Scientist: The target is a transcriptional regulator of the Lrp/AsnC family, and the binder is a 63-residue minibinder.

Target: MAPFHPSGVPVKEENRQPAPPALDELDRKLIAALQKDGRKPFSALAEEFNVPASSVRYRVQRLEESGVLQIVGIANPLNIGFDRLALIGVRCEPGTGRAVCAALSEFPETSYVVLTTGSFDVMVEVVCKDVSHYAEFMFEHLQKVPGVASTETFFVLEAHKLAYGWGVGEAVPSATE

Starting design: SNLEKFREAAREVSEKVRERFPDAGPEELERRIENAALILLQVMLQNNGSLEGFHMEFEKPPQ

Co-folded model of the target and the binder:
């Protein structure tokens, strides 16, 4: 089990089938630039890519609305007072996996919730202050979610890589001389 | 409740760990107590909050 928190899975109504958004070259450049600096102003992106700022704004809005791009600040939980990072495999009652994902996504303790294949139906990353916080979350919240049949917890002993940035092409810096 | 049951059992385990490792430094002791609490919690989560038949052994010195 490797990746954490890519862009969120888009939750669109019945129209998320089967035509994913087509990305052109400008879209990919914008995604790459914003993965490096999510606060980069649209005017700077427009200048860098030699396009109107309105085009940048329109494309970024479309990328966010379609769920291709999400712009957020990311803190390392181990550096802000959370001592317990855990991965939880959840087995669900038949037909309940999406509802379980939706419910688990509402808890402030969860940082990553995905529907999977394999031995578990849902994989969840949870960040808690300590074991007592985790126990309260499990007994009073997660186990009470309708559709949760069983769980298996994997406490993280050491985090060797917590990264985002999937690469959609190379952002080639200009060589100004 | 299962949370209250866990808290009570965790206190008992913490006392046993302190008794078993009286020479452990504070940092080592805290780690051992936390690890024991994690194991206890996983057992409870897998057994609907029950600890019946659960036995926790701590490391024995080699002969």
């Amino acid at each position: 089990m490797a990746p954490f928190h890519p862009s969120g899975v888009p939750v669109k109504e019945e129209n998320r089938q089967p035509a994913p958004p087509a990305l052109d070259e400008l879209d990919r450049k914008l995604i790459a630039a914003l993965q490096k600096d999510g606060r980069k102003p649209f005017s700077a992106l427009a200048e860098e890519f030699n396009v109107p700022a309105s085009s940048v704004r329109y494309r970024v809005q479309r990328l966010e609305e379609s769920g291709v791009l999400q712009i957020v600040g990311i803190a390392n939980p181990l550096n802000i007072g959370f001592d317990r990072l855990a991965l939880i495999g959840v087995r669900c009652e038949p037909g309940t996996g999406r509802a379980v994902c939706a419910a688990l996504s509402e808890f402030p303790e969860t940082s990553y919730v995905v529907l999977t294949t394999g031995s578990f139906d849902v994989m969840v990353e949870v960040v808690c202050k300590d074991v007592s916080h985790y126990a309260e979350f499990m007994f009073e919240h997660l186990q009470k979610v309708p559709g949760v049949a069983s769980t298996e917890t994997f406490f993280v002993l050491e985090a060797h890589k917590l990264a985002y940035g999937w690469g959609v092409g190379e952002a080639v810096p200009s060589a100004t001389e | 409740s299962n949370l209250e049951k866990f808290r009570e059992a965790a206190r008992e385990v913490s006392e046993k760990v302190r008794e078993r490792f009286p020479d452990a430094g504070p940092e080592e002791l805290e780690r051992r107590i936390e690890n024991a609490a994690l194991i206890l919690l996983q057992v409870m989560l897998q057994n609907n909050g029950s600890l019946e038949g659960f036995h926790m052994e701590f490391e024995k010195p080699p002969q």

What is the site like?

Colleague: It is a helical stretch from V131 to Q143, with D130 in a loop and R84, T153 and F155 on strands. The binder meets it with helices 1 and 2. Every residue we mention above position 63 is the target's, and the rest are the binder's. Structures and outcomes here are all computed, with no assay behind them.

Scientist: Each step starts from the working design, the best so far. Binder E34, on helix 2, forms a salt bridge with target R84 and packs against it and V131. Is predicted binding better or worse with E34D?

Colleague: Neither. The shorter acid loses the packing but keeps the salt bridge, which may be enough. E34 stays.

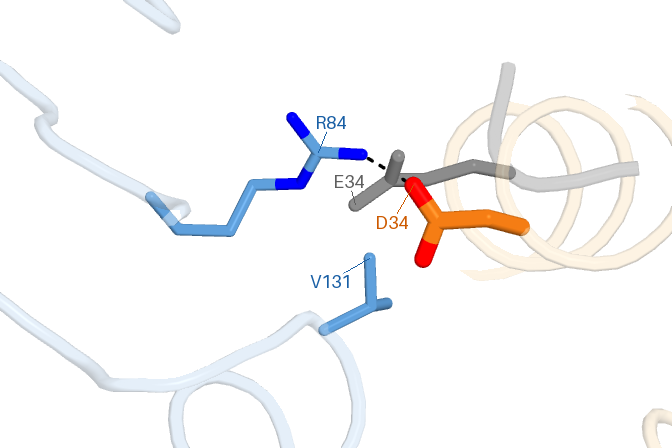
E34D beside R84 and V131, with the old side chain gray, the new one orange and target residues blue. In every panel, a dashed line is a polar contact in that particular model; the discussion ignores those that don't recur across predictions.

Scientist: L38, on helix 2, rests against V131 and F155. L38I: keep or toss, by predicted binding?

Colleague: It makes little difference. Isoleucine, similarly hydrophobic, reaches the same partners. L38 stays.

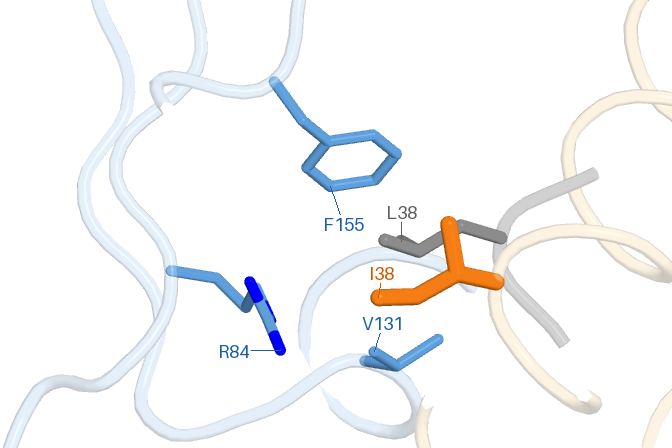
L38I with target R84, V131 and F155.

Scientist: F6, on helix 1, contacts A135, and M44, on helix 2, contacts F139. Is the F6Y and M44K variant a poorer predicted binder?

Colleague: Yes, far poorer, with no reliable placement on the target. Both add polarity at hydrophobic contacts, a plausible cost, but neither can be blamed alone.

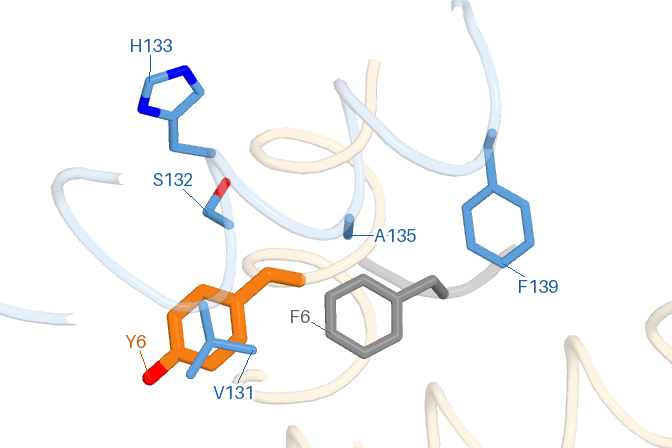
F6Y laid onto the earlier pose, near target V131, A135 and F139.

Scientist: N48 sits in a loop without steady target contact. Is N48D a predicted upgrade?

Colleague: No, a sideways move. Aspartate finds no lasting partner either, so N48 stays.

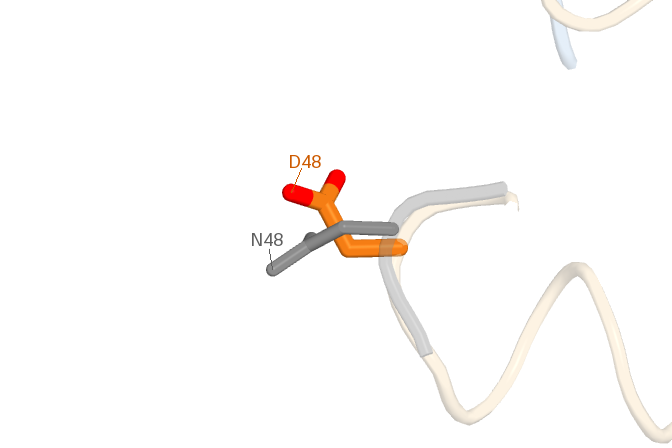
N48D, with no target residue close enough to draw.

Scientist: R7, on helix 1, grazes S132 and E136. Q42, on helix 2, hydrogen-bonds to the T153 backbone and leans on F155. Better or worse predicted binding with R7Y and Q42I?

Colleague: About the same, so neither is adopted. Y7 skims S132, I42 keeps only the F155 contact, and binder L41 gains V131. The hydrogen bond looks dispensable, though the changes could offset each other.

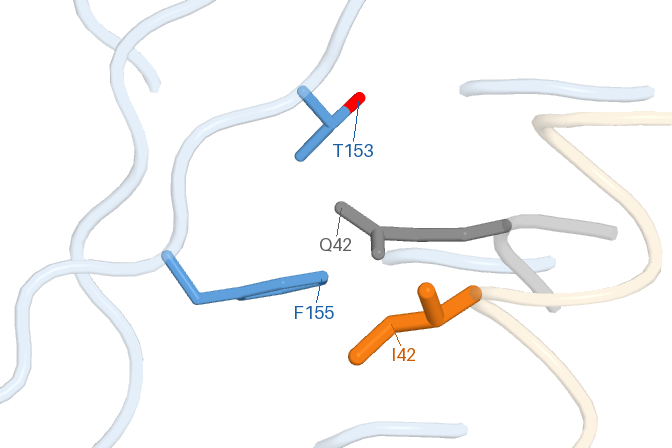
Q42I with target T153 and F155.

Scientist: Then Q42N alone, shortening that link to T153 and F155: keep or toss?

Colleague: Predicted binding is essentially unaffected. Asparagine only brushes T153, further suggesting that those contacts contribute little. Q42 stays.

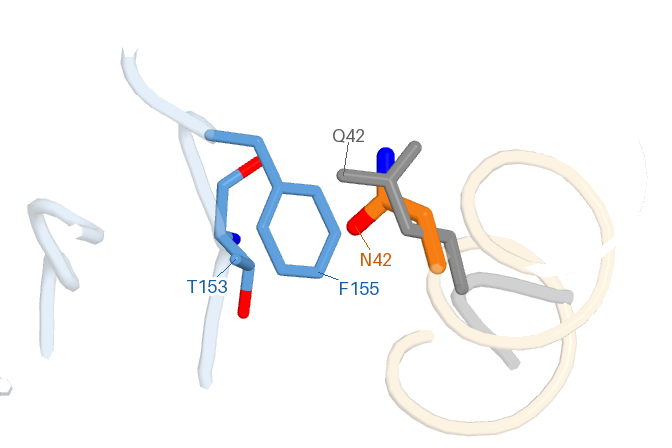
Q42N with target T153 and F155.

Scientist: L41, on helix 2, nestles against Y134, A135 and F139. Is the L41F variant a poorer predicted binder?

Colleague: Yes, and its position on the target is uncertain. The ring may be too bulky there.

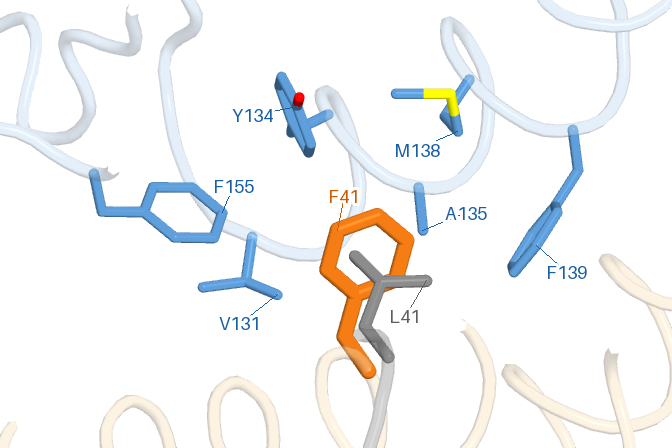
L41F among target Y134, A135, F139 and F155.

Scientist: Q42 meets T153 and F155, and L45, also on helix 2, covers M138 and F139. Are Q42Y and L45F together a predicted upgrade?

Colleague: No, a downgrade, without a trustworthy pose. The added rings might crowd the interface, but their effects can't be separated.

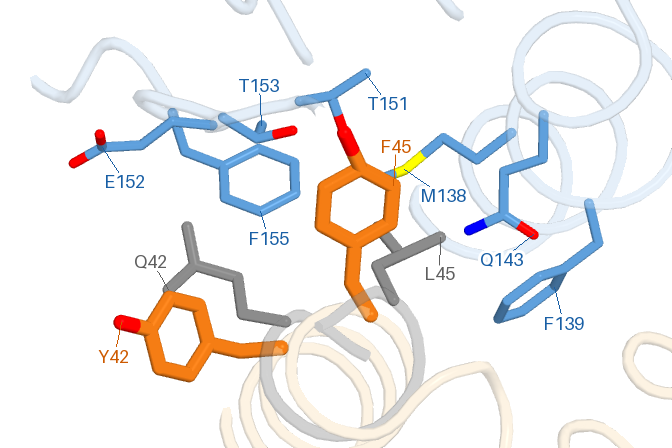
Q42Y and L45F near target M138, F139, T153 and F155.

Scientist: Back to L41, against Y134, A135 and F139. Is predicted binding better or worse with L41R?

Colleague: Far worse, and no dependable pose emerges. Burying a long, charged side chain among hydrophobic residues is probably costly.

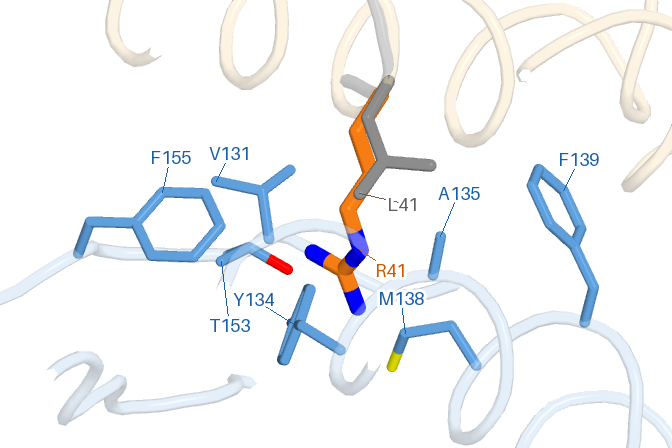
L41R laid onto the earlier pose, among target Y134, A135 and F139.

Scientist: A37, on helix 2, hardly reaches V131. A37K: keep or toss?

Colleague: Keep; predicted binding improves, making this the working design. K37 packs against V131, probably through its hydrocarbon stem. Binder F6 gains S132 and L41 gains V131, while E34 gives up R84 and hydrogen-bonds to the V131 backbone. A closer fit around V131 may outweigh the lost salt bridge.

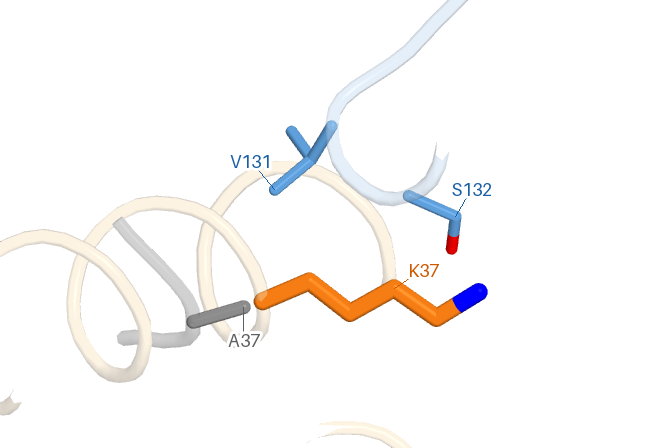
A37K with target V131 and S132.

Scientist: With E34 now bonded to the V131 backbone, is the E34W variant a poorer predicted binder?

Colleague: Yes, poorer. Tryptophan lies against R84 and V131 but loses the hydrogen bond and the charge, and packing apparently doesn't compensate.

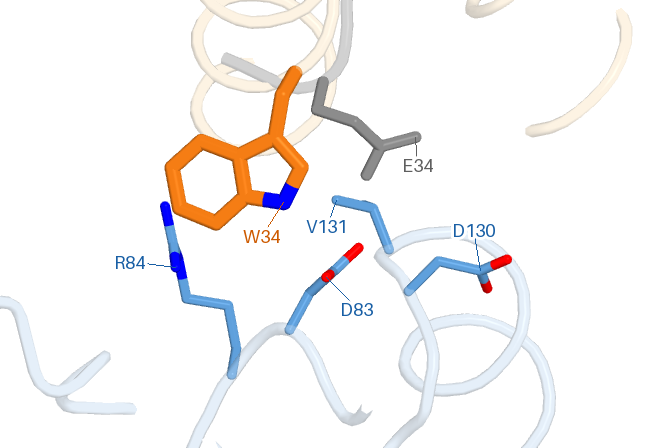
E34W near target R84, D130 and V131.

Scientist: L45 still covers M138 and F139. Is L45I a predicted upgrade?

Colleague: No, a downgrade. Isoleucine touches the same residues, so the contacts don't explain it. Its branching near the backbone may suit this helical position less well.

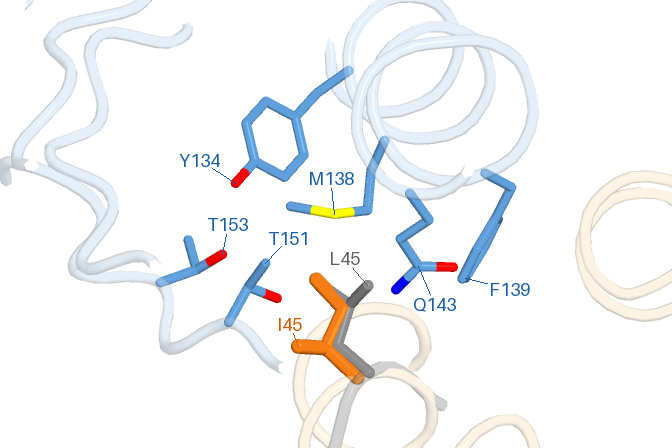
L45I near target M138 and F139.

Scientist: Again E34, with its bond to the V131 backbone. Better or worse predicted binding with E34N?

Colleague: Worse. The neutral amide only grazes R84 and V131, and the hydrogen bond goes. This spot seems to prefer an acid.

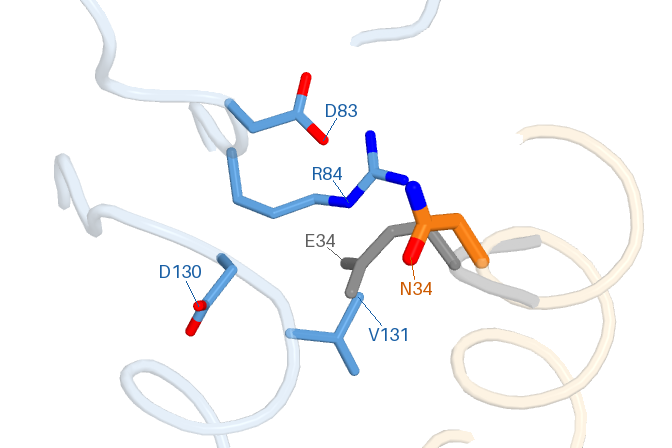
E34N near target R84, D130 and V131.

Scientist: E34M with L45R replaces both that V131 backbone partner and the leucine on M138 and F139. Keep or toss?

Colleague: Toss; predicted binding worsens sharply, and the pose is unreliable. Losing the acid and putting charge on a hydrophobic patch could each hurt.

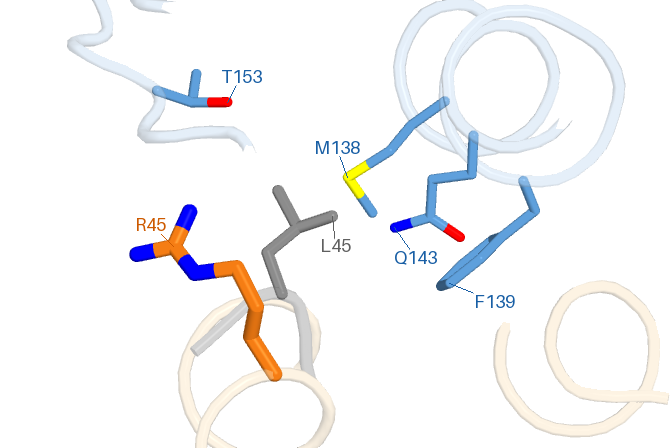
L45R near target M138, F139 and Q143.

Scientist: L41 now touches V131 as well as Y134, A135 and F139. Is the L41F variant a poorer predicted binder in this setting?

Colleague: Yes, again. The ring keeps those partners and adds M138 and F155, so more contact need not mean a better fit. Bulk remains a plausible cause.

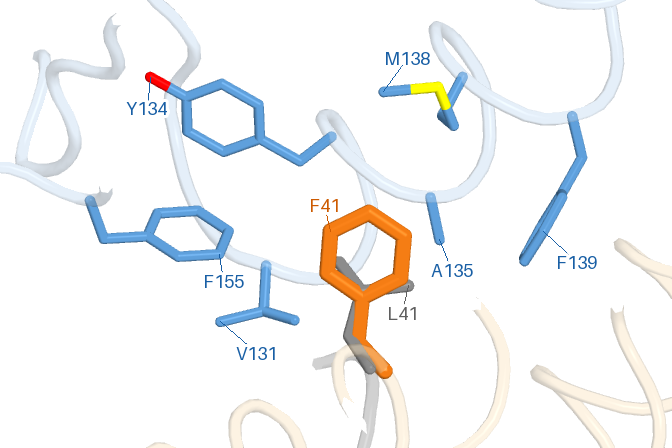
L41F among target V131, Y134, M138, F139 and F155.

Scientist: L38 lies on V131 and F155, and L41 on V131, Y134, A135 and F139. Is L38A with L41I a predicted upgrade?

Colleague: Yes, and both enter the working design. A38 keeps only F155, I41 adds F155 to leucine's partners, and binder Q42 now packs against T153. Trimming one side chain may let its neighbour settle in, but the credit belongs to the pair.

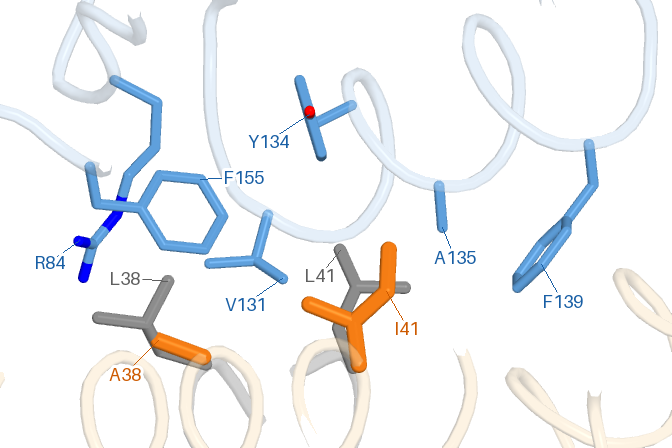
L38A and L41I near target V131, Y134, F139 and F155.

Scientist: V43, on helix 2, has no lasting target contact. Better or worse predicted binding with V43Y?

Colleague: Neither. Tyrosine finds no steady partner, and although binder I41 loses Y134, that has little apparent effect. V43 stays.

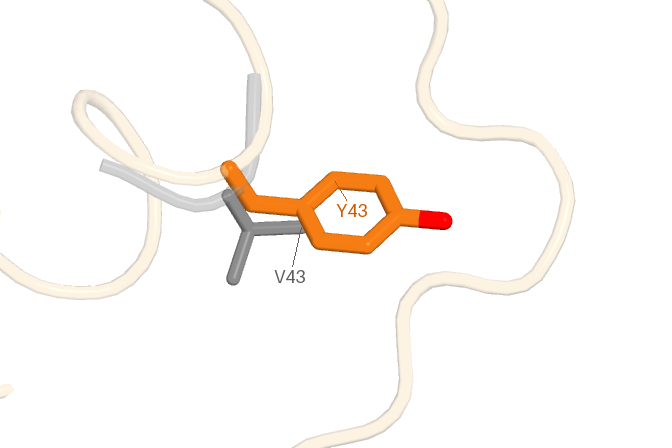
V43Y, with no target residue close enough to draw.

Scientist: N35, on helix 2, also lacks a steady partner. N35D: keep or toss?

Colleague: Either, as predicted binding is about the same. D35 forms a salt bridge with R84, perhaps repaying only the cost of shedding water. N35 stays.

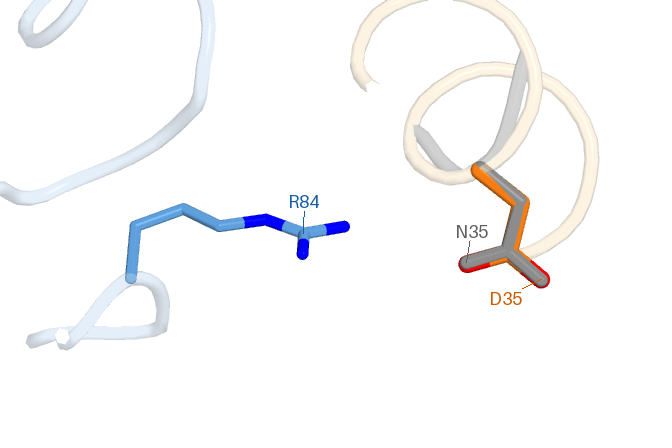
N35D with target R84.

Scientist: E34 bonds to the V131 backbone and sits near the like charge of D130. Is the E34D variant a poorer predicted binder here?

Colleague: No, a better one, and it is kept. D34 retains that hydrogen bond, restores the R84 salt bridge and packs against D130 and V131, despite the nearby negative charge. Binder N35 now hydrogen-bonds to R84, and K37 to S132. This substitution made little difference earlier, so its benefit probably depends on the changes adopted since.

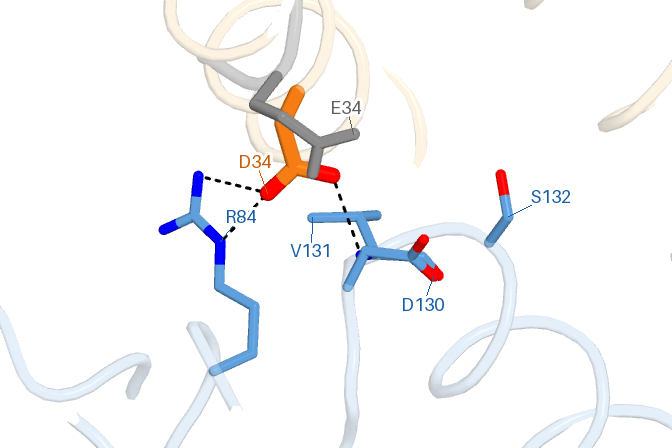
E34D with target R84, D130, V131 and S132.

Scientist: Which design is best overall?

Colleague: The one carrying E34D, A37K, L38A and L41I. Its predicted binding is far better than the starting design's, and its interface is modelled with confidence.

Final design: SNLEKFREAAREVSEKVRERFPDAGPEELERRIDNAKAILIQVMLQNNGSLEGFHMEFEKPPQ

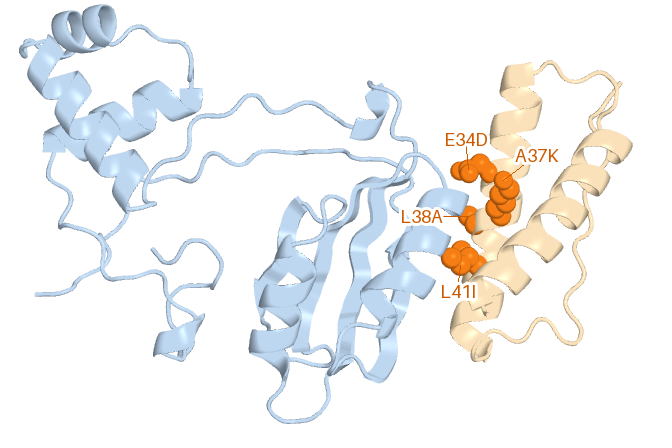
The final complex, with the target pale blue, the binder pale orange and side chains that differ from the start as orange spheres.

Scientist: So what does this target want from a binder?

Colleague: The predictions favor medium-sized aliphatic side chains on its hydrophobic patch. Binder I41, paired with a small A38, spans V131, Y134, A135, F139 and F155, while L45 covers M138 and F139. M44 adds packing on F139, and L3 and F6 on A135, though none of these is tested alone.

At the polar edge, they favor a short acid at 34 that reaches both R84 and the V131 backbone, and lysine at 37 lying along V131 and bonding to S132. Position 42 tolerates some change, and the substitutions at 35, 43 and 48 gain nothing.

They argue against phenylalanine or arginine at 41, isoleucine at 45, and giving up the acid at 34. Charge at 44 or 45 is also suspect, although that evidence comes only from paired substitutions.